Designing a minibinder for a Solobacterium peptidase-domain protein

A phenylalanine on one of the target's strands presents its ring to the binder's helix, in a site otherwise made of neighboring strands, loops and a short helix. The target is a peptidase S24/S26A/S26B/S26C domain-containing protein from Solobacterium, possibly a single domain of it, and the binder has 73 residues.

Target sequence: MDKESYLNNPQKIIMVSPELFDSDKSDFIAYASGNGMIRSGISDGDTLIFKNTSKLKDGEIGAFIMKGKETAVKRYFKRNDTVILEFDDGIQPPMIFSEKDVEIVGKLTYIIKKI

Starting binder: MSKIEKLIIEVESKDGPVLAEFIFKGKDVEVNVGQPEISFRQYLEVAKVLNKLIKKRGIKNEALVMPKKLSLN

Modelled complex:
């Protein structure tokens, strides 16, 4: 067995216009799963483009790592040392964390709708 | 005209390393990882390595991107 037998998990590669995406700044792309942000215009299966940043303003939608491993895409608010991550589906209550338990990894900049 | 180049890199992350294979066929790239699932932090580090390798090879007219599925729930 050579070490190529371990590398059996192909990752999808897509092409994106550099006008939407700055690879030099480590911007990233995600596929949306679920409808927790449906009222923000994000549907299951949409393509999301994130600017790589560790800072957000109140009301911006971001990508987060919480408690070291869980991921989220939510609307961001900060009050002192408290981070509030809001769903936008009209149903679910906000998630509330201490600032130290949430890492900002990106700001949503574009939504590409799957029709 | 296509030159095939294969790189195997153990990509470091806070969630542990992930073995990644980058195969360049001219301006096309294929990426394989050594585990069925990688964490989002591992994904971000692999994507950073991909971006550096793409830039080093002068691939400039398109952003070749490895997307990740993220839950909104």
């Amino acid at each position: 067995m050579d070490k190529e037998s371990y590398l059996n998990n192909p990752q999808k590669i897509i092409m994106v216009s550099p006008e939407l995406f700055d690879s030099d700044k480590s911007d990233f792309i995600a596929y949306a799963s679920g409808n927790g942000m449906i009222r923000s215009g994000i549907s299951d299966g949409d393509t999301l483009i994130f600017k790589n940043t560790s800072k957000l303003k109140d009301g911006e939608i971001g990508a987060f790592i919480m408690k070291g491993k869980e991921t989220a895409v939510k609307r961001y608010f900060k009050r002192n040392d408290t981070v509030i991550l809001e769903f936008d589906d009209g149903i679910q209550p906000p998630m509330i964390f201490s600032e130290k338990d949430v890492e900002i990894v990106g700001k949503l900049t574009y939504i590409i709708k799957k029709i | 005209m296509s030159k095939i180049e294969k790189l195997i890199i153990e990509v470091e992350s806070k969630d542990g390393p992930v073995l990644a294979e980058f195969i360049f066929k001219g301006k096309d790239v294929e990426v394989n990882v050594g585990q069925p699932e990688i964490s989002f932090r591992q994904y971000l580090e692999v994507a950073k390595v991909l971006n550096k390798l793409i830039k080093k090879r002068g691939i400039k007219n398109e952003a070749l991107v490895m997307p990740k599925k993220l839950s909104l729930n």

All structures and binding changes here come from a computer model judging predicted interfaces, and none is measured.

That phenylalanine is the target's F28, met by the binder's F40 and L44. The binder's strands cover the target's L7 and hydrogen bond to N9 and Q11, while its tail pairs with the target's Y31 and S33. Each variant makes its substitutions in the current lead, initially the starting binder.

Is the V65R, M66N variant predicted to hold onto the target as well as before? No, it holds on less well. Both original loop residues only graze the target. R65 now lies against the target's I14, M15 and I29 and hydrogen bonds to Y31, while N66 bonds to Q11. However, the binder's I8 leaves the target's L7, and its V33 loses backbone pairing with N9. The local gains may come at the expense of the fit along the binder's strands.

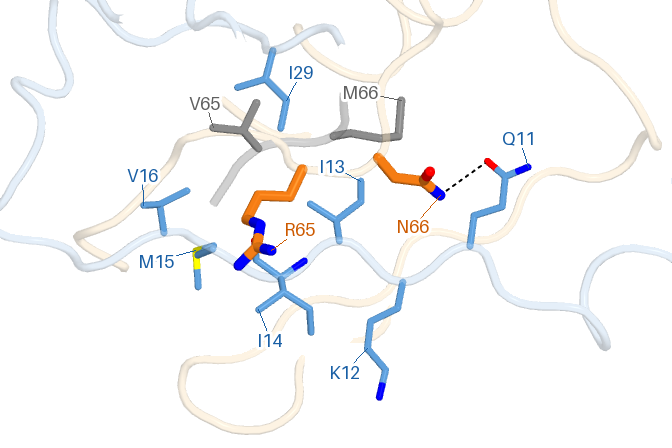
V65R and M66N near the target's Q11, I14, M15 and I29, with the old binder laid onto the new pose, old side chains gray, new ones orange and target residues blue. Each close-up shows one of several predicted models, with close polar atoms joined by dashes; the text counts only contacts that most of the models share.

What is the expected binding outcome of P36G with A63Y? Probably unchanged binding, so the starting binder stays the lead. The binder's A63 touches the target's F21, and the larger tyrosine also reaches P18 and S23 and pairs its backbone with V16. G36 gains a backbone hydrogen bond to the target's N9, but the binder's Q35 loses one, and its helix loses packing against D24 and S26. The gains and losses seem to cancel.

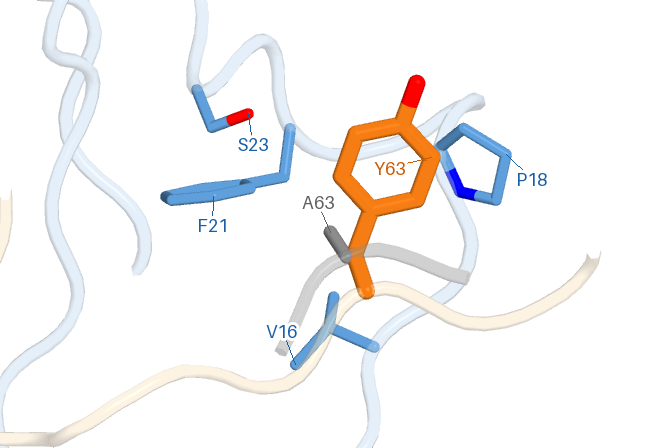
A63Y beside the target's V16, P18, F21 and S23.

Should the L19R, F40W variant be considered a predicted downgrade from the current lead? Yes, a downgrade, and the model cannot place it reliably. In the lead, the binder's L19 rests on the target's L7, and its F40 sits among F28, I65 and T71. Arginine brings charge to a greasy contact and tryptophan needs more room, so either could be responsible.

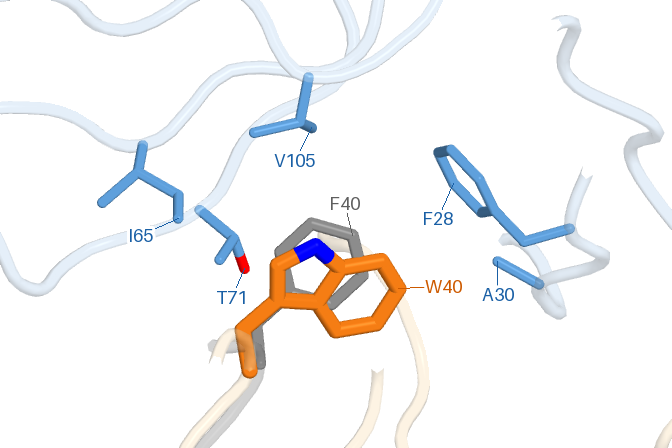
F40W with the target's F28, A30, I65, T71 and V105.

How is predicted binding affected by N32S with V33K? Negatively, and again no dependable complex emerges. The lead's N32 touches the target's L7, while its V33 pairs with the backbone of N9 and leans on Q11. Valine's branched side chain favors a strand, so a long, flexible lysine might loosen that pairing, though the shorter serine could also matter.

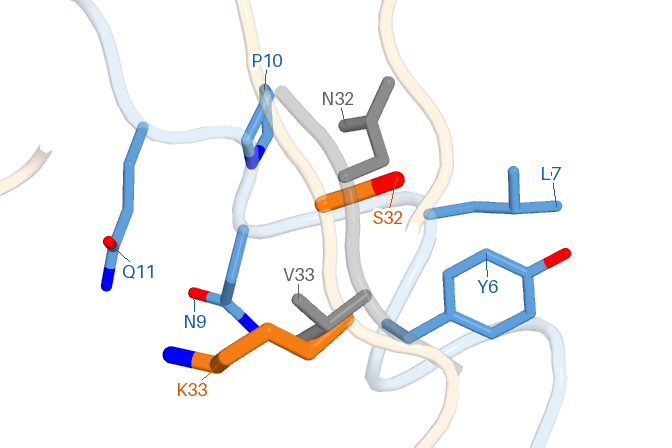
V33K and N32S near the target's L7, N9 and Q11.

Is the A20D, S71T variant expected to bind the target worse? Yes, worse, with its placement left uncertain. The binder's A20 only brushes the target's L7, and its S71 is similarly distant from S33, A72 and V73. Such faint contacts do not explain the result, although aspartate is generally a poor strand former and might disturb the binder's own fold.

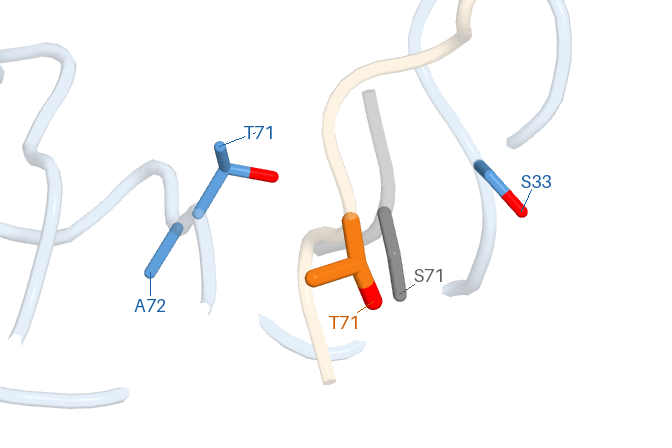
S71T beside the target's S33, T71 and A72.

Does the modelled L44R, L72V variant still grip the target as well as before? Yes, and even better, so it becomes the current lead. Like the leucine it replaces, R44 lies against the target's F28, but its polar tip also hydrogen bonds to N52 and the backbone of V105. Arginine plausibly suits this boundary between oily and polar surface. The smaller V72 keeps its backbone bonds to the target's S33 and K74, gaining N35 but giving up contacts that include G36 and I42. The effects of the two substitutions cannot be separated.

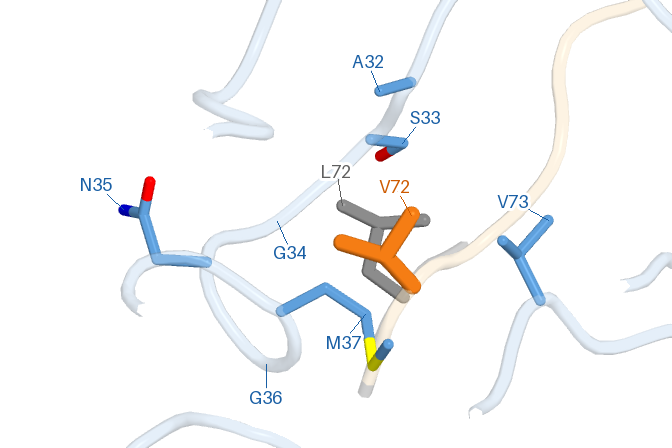
L72V among the target's A32, S33, G34, N35, G36, M37 and V73.

What binding outcome is expected from V65L with N73D? Probably diminished binding. In the current lead, V65 pairs with the backbone of the target's I14 and nestles against F21 and I29, whereas leucine makes only glancing contact. D73 keeps the asparagine's hydrogen bonds to the target's N35, G36 and K74, but adds a negative charge. The loosened contact at binder position 65 is the more visible explanation, along with R44 losing its bond to the target's V105.

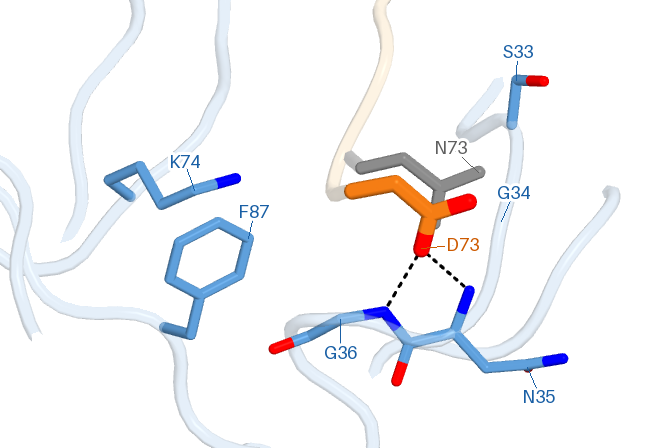
N73D beside the target's G34, N35, G36 and K74.

Does the model make the V31N, V33F variant a step down from the current lead? Yes, a step down. The binder's two valines pair with the backbones of the target's Q11 and N9, and V31 also touches I13. Their replacements scarcely reach the target, and the binder's I8, L19 and E21 all lose L7. This edge of the binder appears to peel away, suggesting that it prefers compact, strand-forming side chains.

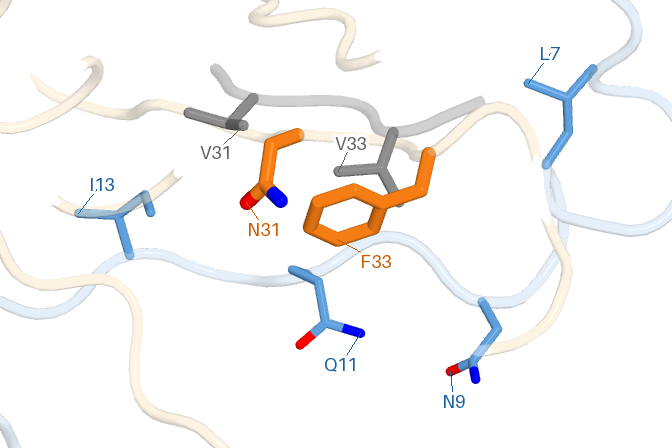
V31N and V33F near the target's L7, N9, Q11 and I13.

How do P36Q and R44F affect computed binding? Negatively. F44 still meets the target's F28, but a phenyl ring cannot make the arginine's hydrogen bonds to N52 and V105. Q36 also loses the backbone bond that the lead's proline makes to the target's N9. Both losses may count, and covering F28 does not appear to make up for them.

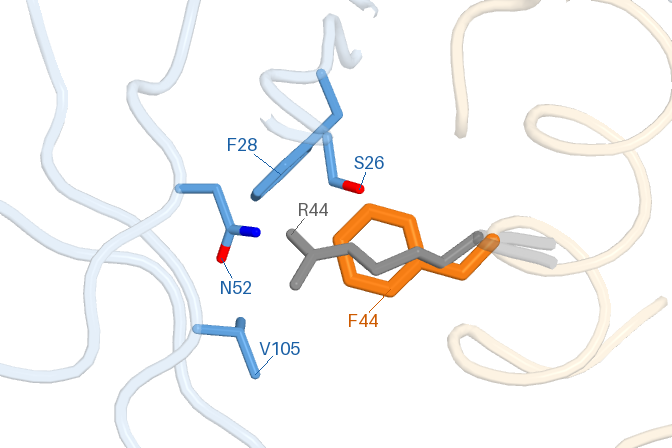
R44F with the target's S26, F28, N52 and V105.

Is the K48L, K69M variant predicted to bind worse? No, about equally, and it is not carried forward. Binder position 48 sits at the fringe of the target's S26 with either side chain. M69 keeps the lysine's contact with the target's S33 and adds Y31, while the binder's N51 loses a hydrogen bond to S23. Neither lysine's charge seems essential.

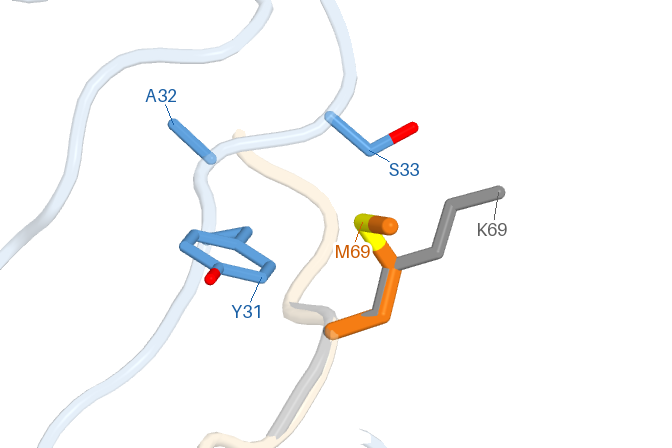
K69M beside the target's Y31, A32 and S33.

Is the L19I, Y43L variant expected to hold on as well as the current lead? No, far less well, and the model finds no trustworthy arrangement for it. The lead's L19 touches the target's L7, and its Y43 lies against F28. Both replacements are hydrophobic, so shape may be the issue: isoleucine branches closer to the backbone, and leucine lacks tyrosine's flat ring and hydroxyl.

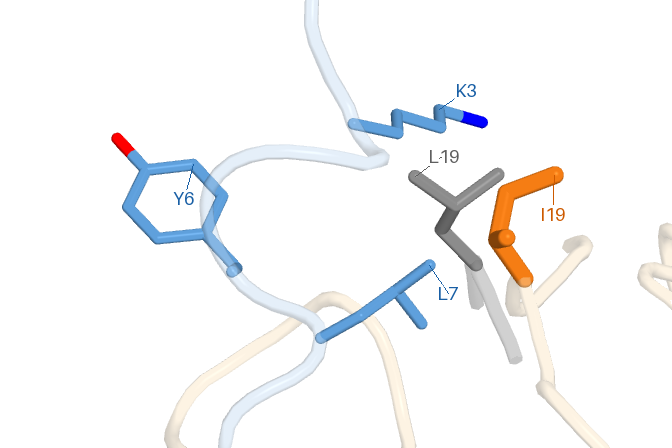
L19I near the target's K3, Y6 and L7.

What is the likely outcome for binding of R44Y with V65E? Probably greatly diminished binding, with no reliable structure for the complex. Tyrosine removes the arginine that bonds to the target's N52 and V105, and glutamate puts a charge where valine meets the target's nonpolar F21 and I29. Either could hurt, and both positions have already been changed in variants with weaker predicted binding.

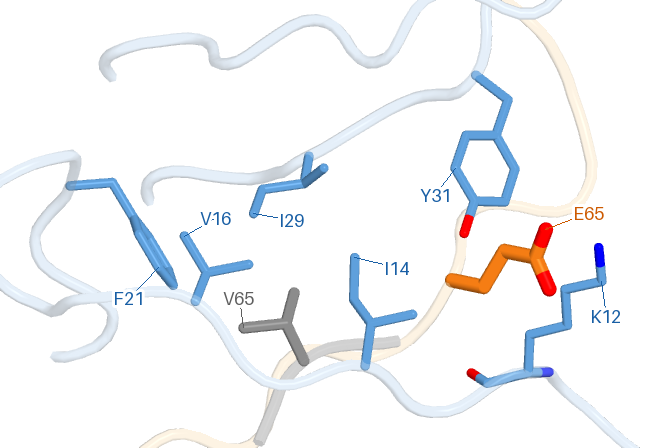
V65E near the target's I14, F21, I29 and Y31, with the variant laid onto the earlier design's pose.

Should the E21L, K55N variant count as a predicted downgrade? No, essentially a lateral move, and the lead stays. L21 touches the target's L7 just as the glutamate does. N55 trades the lysine's salt bridge with the target's D24 for a hydrogen bond to the same residue, which suggests that a neutral polar partner can serve there.

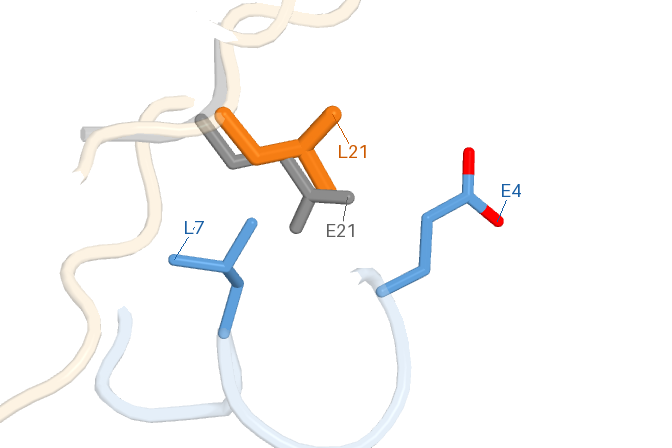
E21L beside the target's E4 and L7.

How does modelled binding respond to R41W with V72L? Positively, and this variant becomes the current lead. W41 gives up the arginine's salt bridge with the target's E103 and instead spreads across I65, E103 and V105. Restoring leucine at binder position 72 regains contact with the target's S33, G36 and I42 while keeping the backbone bonds. Fuller packing at either place could explain the gain.

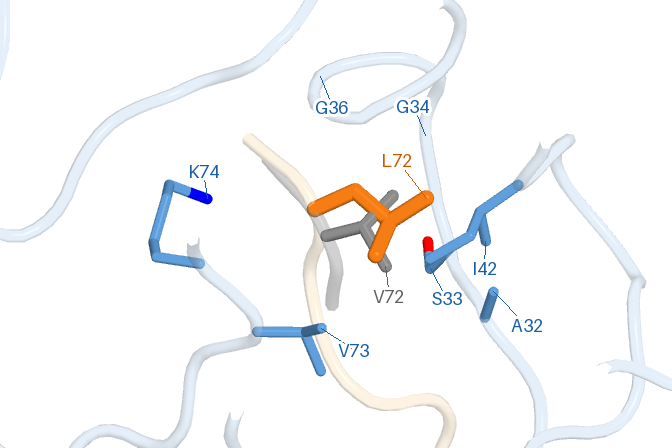
V72L among the target's A32, S33, G34, G36, I42, V73 and K74.

Will the W41H, E62V variant bind worse, according to the model? No, better, and it takes over as the lead. The smaller H41 keeps only the contact with the target's I65, so tryptophan's breadth seems dispensable. V62 touches the target's I13 as the glutamate does, but a nonpolar, strand-favoring residue is plausibly a better neighbor for isoleucine. The binder's M66 also gains contact with the target's T71. Neither substitution can be credited alone.

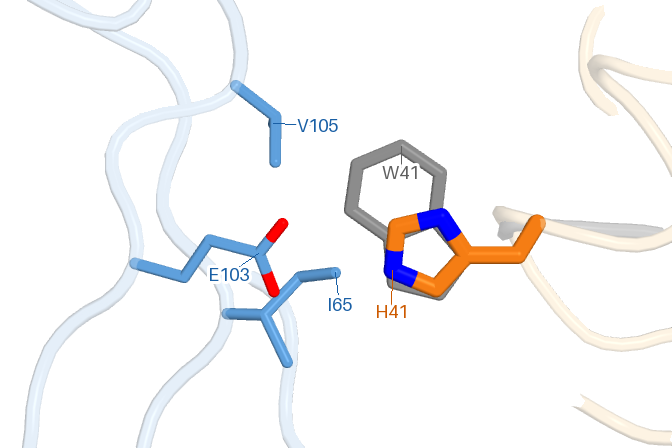
W41H with the target's I65, E103 and V105.

Is the L19F, E21M variant predicted to keep its hold on the target? Yes, just about as well, so the lead is unchanged. F19 keeps the leucine's contact with the target's K3 but loses L7, while M21 retains L7 and adds E4. The contacts with the target's helix appear to be redistributed without a net gain.

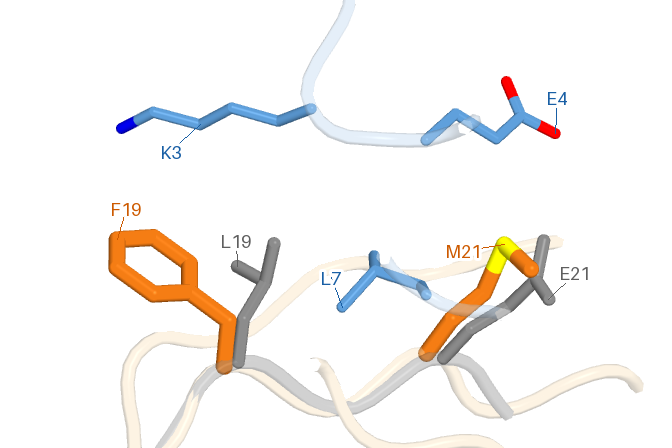
L19F and E21M near the target's K3, E4 and L7.

The best design overall is therefore the starting binder with R41H, L44R and E62V, position 72 having returned to leucine. Its predicted binding is far better than at the start, and the model is confident of its interface.

Final binder: MSKIEKLIIEVESKDGPVLAEFIFKGKDVEVNVGQPEISFHQYREVAKVLNKLIKKRGIKNVALVMPKKLSLN

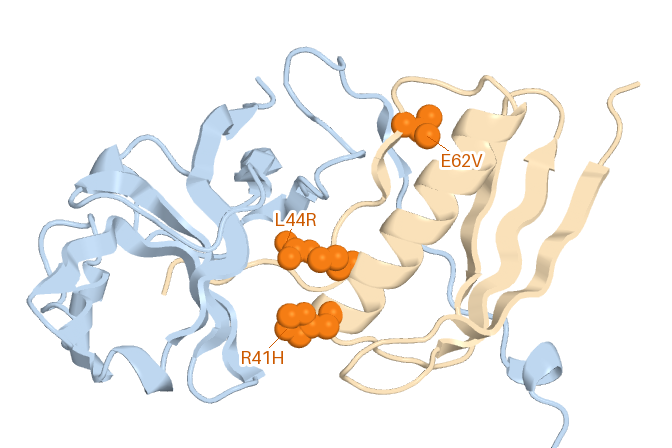
The whole final complex, with the target pale blue, the binder pale orange and the side chains that differ from the start as orange spheres.

The predictions favor a binder that follows the target's backbone and adds well-fitted side chains, though paired substitutions make each preference an inference. Valines at binder positions 31 and 33 support pairing with the target's Q11 and N9, and valines at 62 and 65 suit the stretch from K12 to I14. In the tail, the binder's L70 and L72 pair with the target's Y31 and S33 and supply aliphatic packing around V73.

On the binder's helix, the predictions favor keeping F40 and Y43 against the target's F28, with arginine at 44 to reach N52 and the backbone of V105. Histidine serves at 41 beside the target's I65, with no need for a salt bridge. Binder positions 21, 48, 55 and 69 look tolerant.

The substitutions to avoid, on these predictions, are aromatic rings at binder position 44, larger or charged residues at 33 and 65, and arginine or isoleucine at 19, where leucine or phenylalanine is accepted. New contacts seem to be worth little when the binder's strands lose their fit against the target's L7, N9 and Q11.